# Tuning an antibody Fv against a DUF4926 protein

The target was a small DUF4926 domain-containing protein from Pseudomonadota. Its binding site combined an acidic, glycine-rich loop with neighbouring strands bearing aromatic and aliphatic side chains.

Target sequence: MALKFVVCVQKEGLGDFDGDDLTIGRLYEIVEEDAGHGMARVIDDSGEDFLYPTTCFEAVSVSEPTAHRLHEMLALAA

Starting Fv: VH: QVQLQESGPGLVKPSQTLSLTCSFSGFSSSLGMAGAGWIRQPSGKGLEWLAHISRKGSTNYNPSLKSRLTISKDTSKNQVSLKITSVTAADTAVYFCARISSAFLAFSSWGQGTLVTVSS VL: DIQMTQSTSSLSASVGDRVTITCRASQSINNYLNWYQQKPGKAVKLLIYWAEYLRSGVPSRFSGSGSGTDYTLTISSLQQEDFATYFCQQSFNNRWTFGQGTKLEIK

All structures and binding outcomes described here were computed rather than measured. Binder residues carry H: or L: for the heavy or light chain, numbered sequentially along each, and target residues have no prefix. Each round was built on the baseline, the best design up to that point.

## Round 1: H:R55I

Following H:R55I, the Fv was predicted to bind about as tightly as the baseline. In CDR-H2, H:Arg55 lay against Asp20 and hydrogen-bonded to it through its own backbone. Isoleucine kept both contacts, suggesting that the positive charge contributed little. The baseline stayed unchanged.

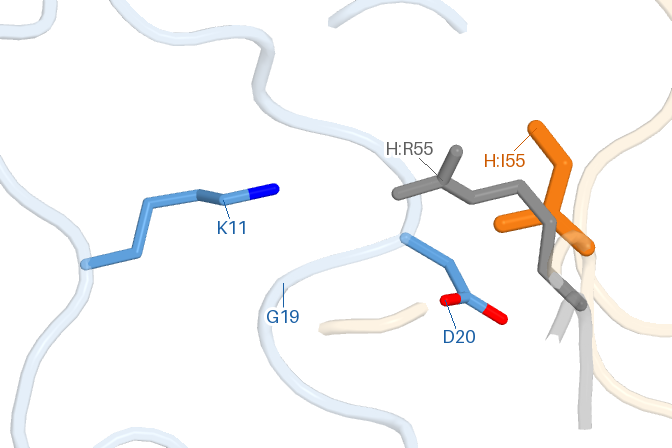
H:R55I with Lys11, Gly19 and Asp20, showing the old side chain in gray, the new in orange and target residues in blue. Only one of the repeated predictions is pictured each time, with dashes for its possible hydrogen bonds; the text follows the consensus of the predictions, so the two can differ.

## Round 2: H:S101W

When we introduced H:S101W, we saw looser predicted binding. H:Ser101 in CDR-H3 had rested against Phe50, whereas the variant could not be placed reliably on the target. The bulky indole may have been hard to accommodate, and serine was retained.

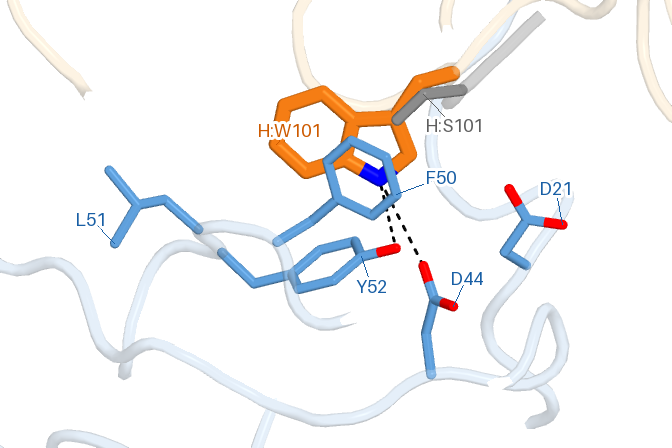
H:S101W with Asp21, Asp44, Phe50 and Tyr52.

## Round 3: H:A34P

When H:A34P went into the binder, predicted affinity rose. The CDR-H1 alanine had only grazed Asp20 and Asp21, and proline made no lasting contact, so any benefit was probably indirect, perhaps through a stiffer loop.

H:Ser58 and H:Asn60 now met Phe17, although H:Ile100 lost touch with it and H:Lys56 came near the similarly charged Lys11. This variant became the baseline.

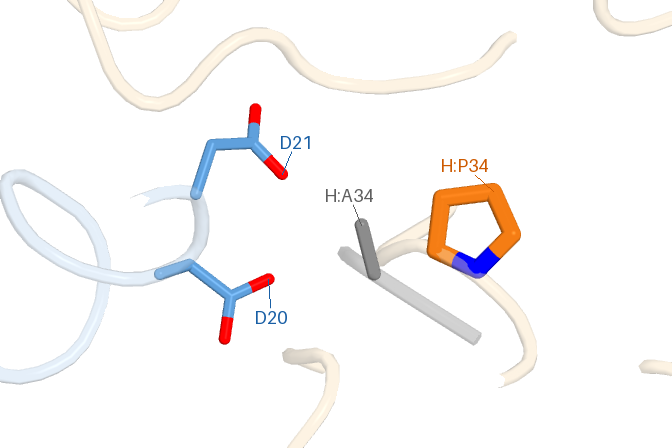
H:A34P with Asp20 and Asp21.

## Round 4: H:K56S, H:I100L and H:L105E

Under H:K56S, H:I100L and H:L105E, the modelled interface became much stronger. Serine at H:56 removed the positive charge near Lys11 and only brushed Asp18. H:Leu100 reached Phe17, where isoleucine had merely skimmed Asp21. H:Glu105 preserved leucine's contact with Phe17, added Gly15 and hydrogen-bonded to the backbone of Asp16 and Phe17.

A carboxylate can accept hydrogen bonds from backbone amides, which may explain how glutamate suited an acidic loop. The Fv also settled into a different position, and no single mutation could be credited. All three were carried forward.

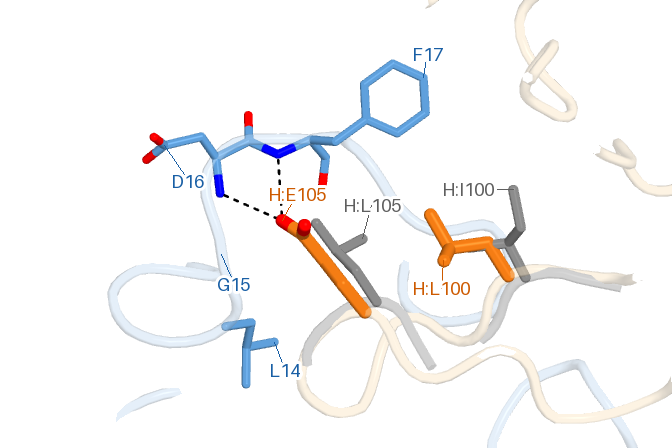
H:L105E and H:I100L with Leu14, Gly15, Asp16 and Phe17, the old binder overlaid on the new pose.

## Round 5: H:T59I and L:Y32F

Following H:T59I and L:Y32F, the Fv was predicted to bind more tightly. H:59 remained at the fringe of Phe17. In CDR-L1, L:Tyr32 had touched Gly13 and hydrogen-bonded to its backbone, while phenylalanine lay against Leu14 and Gly15.

A nonpolar ring beside leucine plausibly repaid the lost bond, though the two mutations were not tested separately. Both entered the baseline.

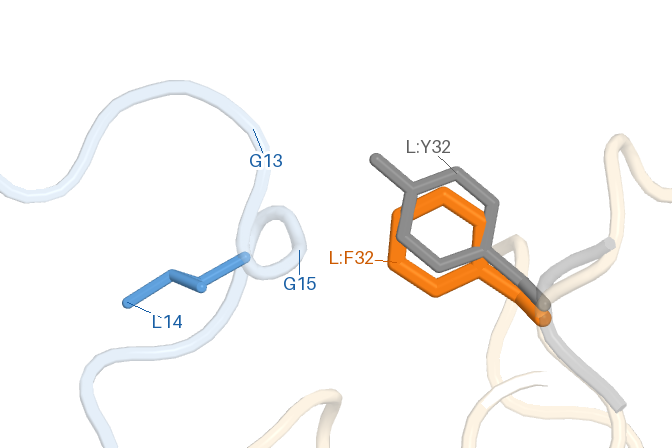
L:Y32F with Gly13, Leu14 and Gly15.

## Round 6: H:S28Y, H:L31V and H:F104T

When we introduced H:S28Y, H:L31V and H:F104T, predicted binding was far looser, and no dependable complex emerged. H:Ser28 had bonded to the Ala77 backbone, H:Leu31 had touched Asp45, and H:Phe104 had nestled among Leu14, Met39 and Pro53. Threonine would probably cover that hydrophobic patch poorly, but the other mutations could also have contributed. None was kept.

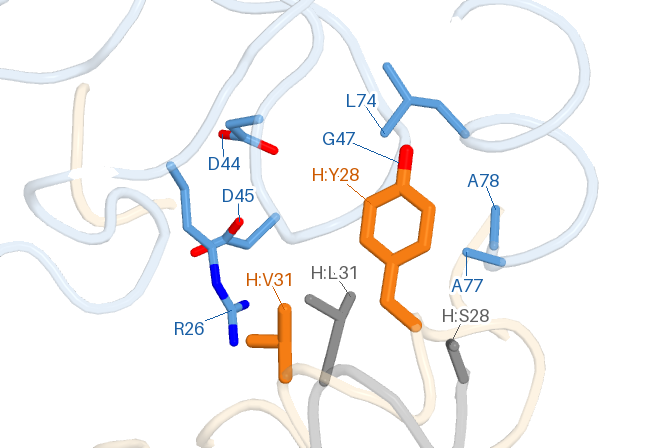
H:S28Y and H:L31V with Arg26, Asp45, Ala77 and Ala78.

## Round 7: H:R55K, H:I59F and H:F104T

With H:R55K, H:I59F and H:F104T in the binder, computed affinity fell sharply. H:Arg55 had hydrogen-bonded with Asp20, while H:Ile59 was peripheral. The variant's placement was too uncertain to show new contacts, and it was set aside. Sharing H:F104T with round 6 cast suspicion on the loss of that ring, without isolating it.

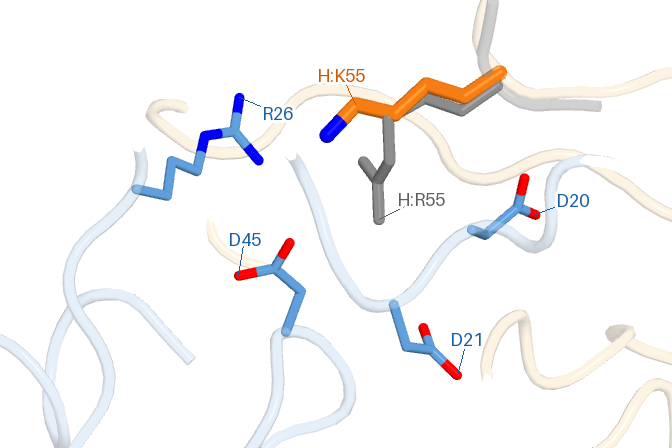
H:R55K with Asp20, Asp21, Arg26 and Asp45, the variant overlaid on the earlier pose.

## Round 8: L:F32N

Under L:F32N, the predicted interface became weaker. Phenylalanine had covered Leu14 and Gly15, but the smaller, polar asparagine found no consistent partner. This single mutation supported the idea that nonpolar surface was useful here, and L:Phe32 stayed.

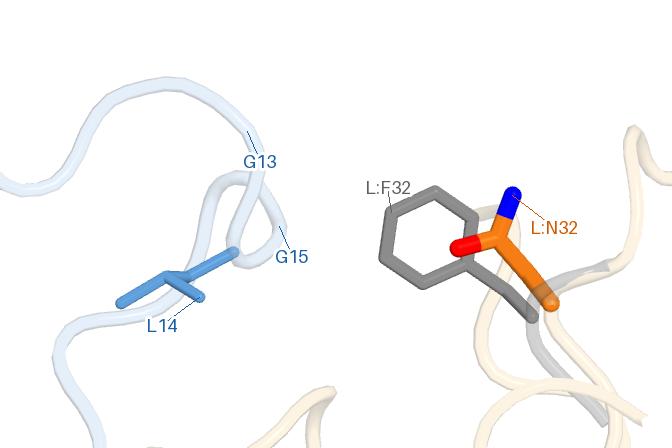
L:F32N with Gly13, Leu14 and Gly15.

## Round 9: H:S54D

Following H:S54D, the Fv was expected to bind less tightly. Aspartate kept serine's contact with Phe17 but placed a negative charge near Asp20, and the backbone bond between H:Leu100 and Asp20 disappeared. Repulsion was the likely cause, and the mutation was dropped.

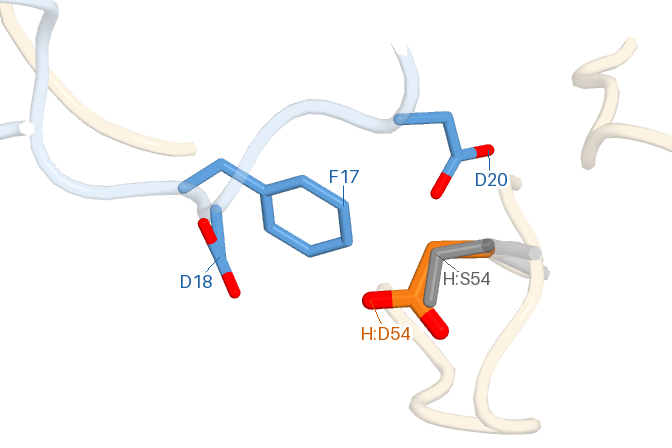
H:S54D with Phe17, Asp18 and Asp20.

## Round 10: H:L31E, L:R55M and L:W96M

Introducing H:L31E, L:R55M and L:W96M gave far looser predicted binding, with no trustworthy bound structure. Judging from the baseline, glutamate would sit near the acidic Asp45, methionine at L:55 could not keep the salt bridge to Glu48, and L:96 would lose the ring that met Phe17. Any of these could have mattered, and none was adopted.

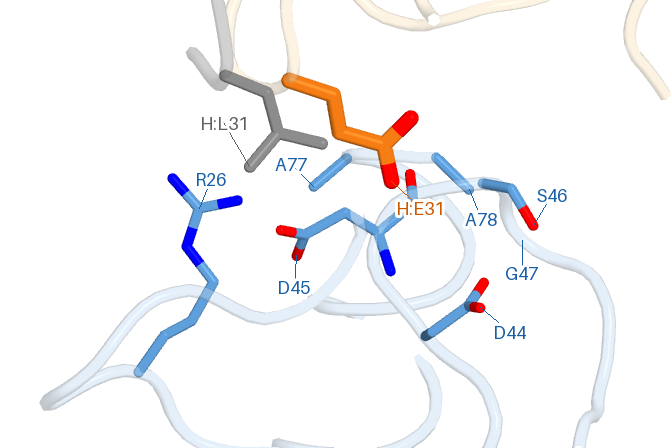
H:L31E with Arg26, Asp44, Asp45 and Ser46.

## Round 11: H:L100W

When H:L100W was put into the binder, predicted affinity dropped steeply. Leucine had touched Phe17 while its backbone paired with that of Asp20. The variant yielded no convincing arrangement, so crowding of the target loop by tryptophan was only an inference. Leucine remained.

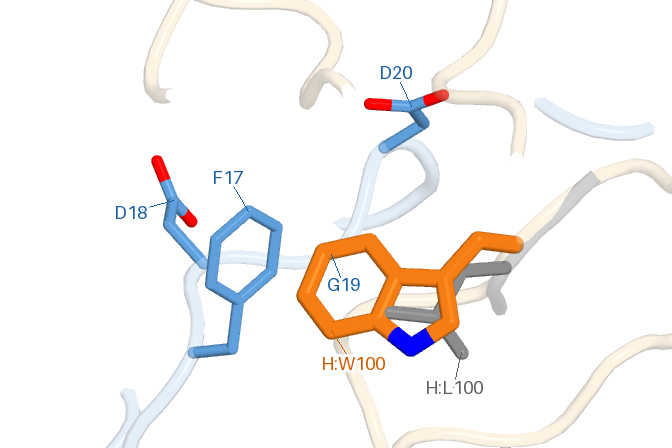
H:L100W with Phe17, Asp18, Gly19 and Asp20, the variant overlaid on the earlier pose.

## Round 12: H:S58T, H:E105L and L:W96I

Under H:S58T, H:E105L and L:W96I, the modelled interface became much weaker. All three outgoing residues had contacted Phe17, and none of their replacements held on to the target. Glutamate's hydrogen bonds to the loop were gone too.

The Fv moved, separating H:His52 and H:Ser54 from Phe17, although H:Phe104 now reached it. The pocket around that ring seemed to have come apart, and the baseline stood.

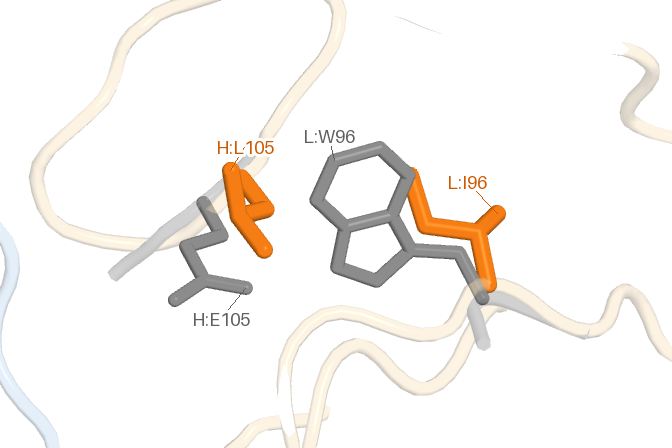
H:E105L and L:W96I, the old binder overlaid on the new pose, with no target residue near enough to draw.

## Round 13: H:S101A and H:A103S

Following H:S101A and H:A103S, the Fv was predicted to bind less tightly. H:101 made only glancing contacts before and after. H:Ser103 kept alanine's contacts with Phe50 and Tyr52 and added a hydrogen bond to the Leu51 backbone.

Elsewhere, H:Leu100 lost its bond to Asp20, and H:Ser102 no longer leaned on Leu22. Such losses may have outweighed the gains, and neither mutation was kept.

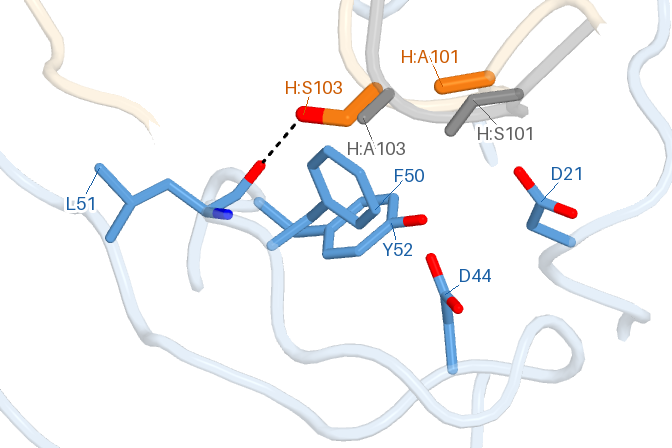
H:A103S and H:S101A with Asp21, Phe50, Leu51 and Tyr52.

## Round 14: H:S101F

When we introduced H:S101F, we saw far looser computed binding. The ring pressed against Phe50 and Tyr52, which serine had only brushed, but H:Gly35 lost its bond to Asp20, H:Ser58 left Phe17 and H:Ser28 no longer rested on Ala77. Together with round 2, this suggested that an aromatic group here disturbed the wider fit. Serine stayed.

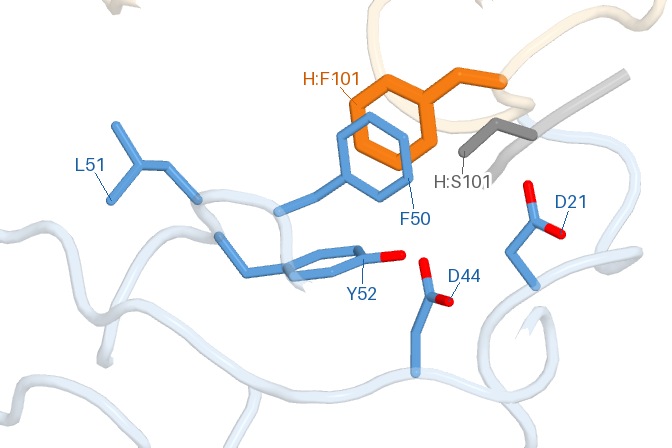
H:S101F with Asp21, Asp44, Phe50 and Tyr52.

## Round 15: H:P34V, H:G35A and H:S102M

Once H:P34V, H:G35A and H:S102M were in the binder, predicted affinity fell greatly, and the complex could not be modelled reliably. H:Pro34 had grazed Asp20, and the H:Gly35 backbone had bonded to it. H:Ser102 had hydrogen-bonded to the target backbone from Gly19 through Leu22.

Methionine, longer and lacking a hydroxyl, probably could not fill that role, and the other mutations may have reshaped CDR-H1. All were discarded.

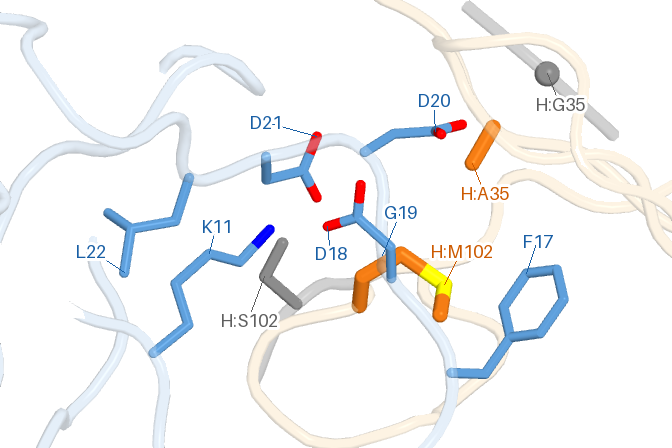
H:S102M and H:G35A with Gly19, Asp20, Asp21 and Leu22, the variant overlaid on the earlier pose.

## Round 16: H:R99K and H:A103P

Under H:R99K and H:A103P, the predicted interface became much weaker. Lysine preserved arginine's salt bridge to Asp21, while proline touched Leu51 and Tyr52 instead of Phe50 and Tyr52. Despite new contacts elsewhere, H:Leu100 lost its hold on Phe17 and Asp20. Proline may have distorted CDR-H3, though its effect was not separated from lysine's. The baseline was retained.

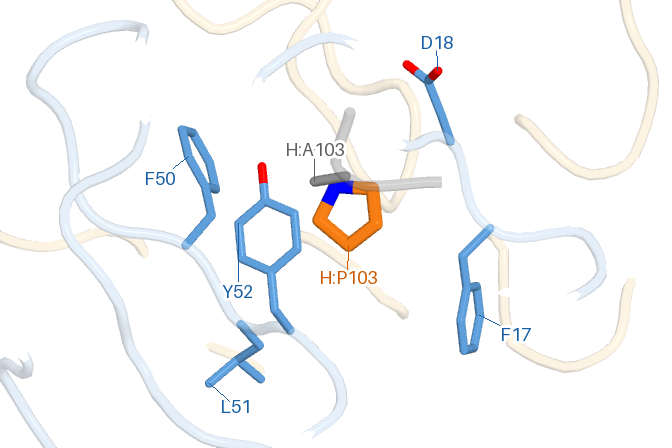
H:A103P with Phe17, Phe50, Leu51 and Tyr52.

## What the target wanted from a binder

The best design was that of round 5, predicted to bind far better than the start. It carried H:A34P, H:K56S, H:T59I, H:I100L, H:L105E and L:Y32F.

Final Fv: VH: QVQLQESGPGLVKPSQTLSLTCSFSGFSSSLGMPGAGWIRQPSGKGLEWLAHISRSGSINYNPSLKSRLTISKDTSKNQVSLKITSVTAADTAVYFCARLSSAFEAFSSWGQGTLVTVSS VL: DIQMTQSTSSLSASVGDRVTITCRASQSINNFLNWYQQKPGKAVKLLIYWAEYLRSGVPSRFSGSGSGTDYTLTISSLQQEDFATYFCQQSFNNRWTFGQGTKLEIK

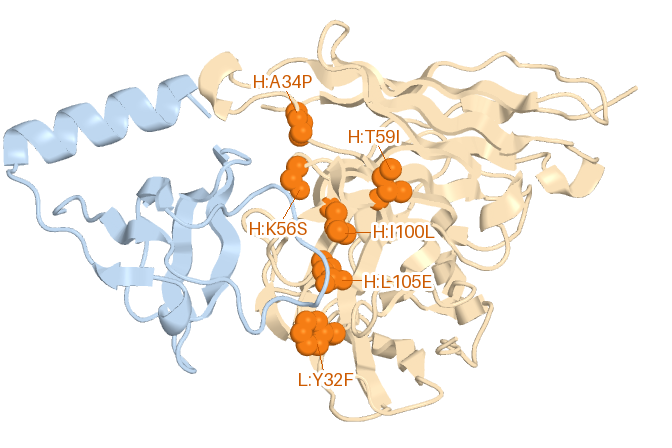
The final complex, with the target pale blue, the binder pale orange and side chains that differ from the start as orange spheres.

The predictions favored enclosing Phe17 with H:His52, H:Ser54, H:Ser58, H:Asn60, H:Leu100 and L:Trp96, while H:Glu105 and the small H:Ser102 hydrogen-bonded to the backbone of the same loop. They favored nonpolar rings at L:32 and H:104 beside Leu14, small residues at H:101 and H:103 near Phe50 and Tyr52, and proline at H:34. Positive side chains at H:99 and L:55 paired with Asp21 and Glu48.

They disfavored aromatic bulk at H:100 or H:101, a negative charge at H:54 and a small polar residue at L:32. Replacing H:Ser102, H:Phe104, H:Glu105 or L:Trp96 also looked risky, although that evidence came only from combined mutations.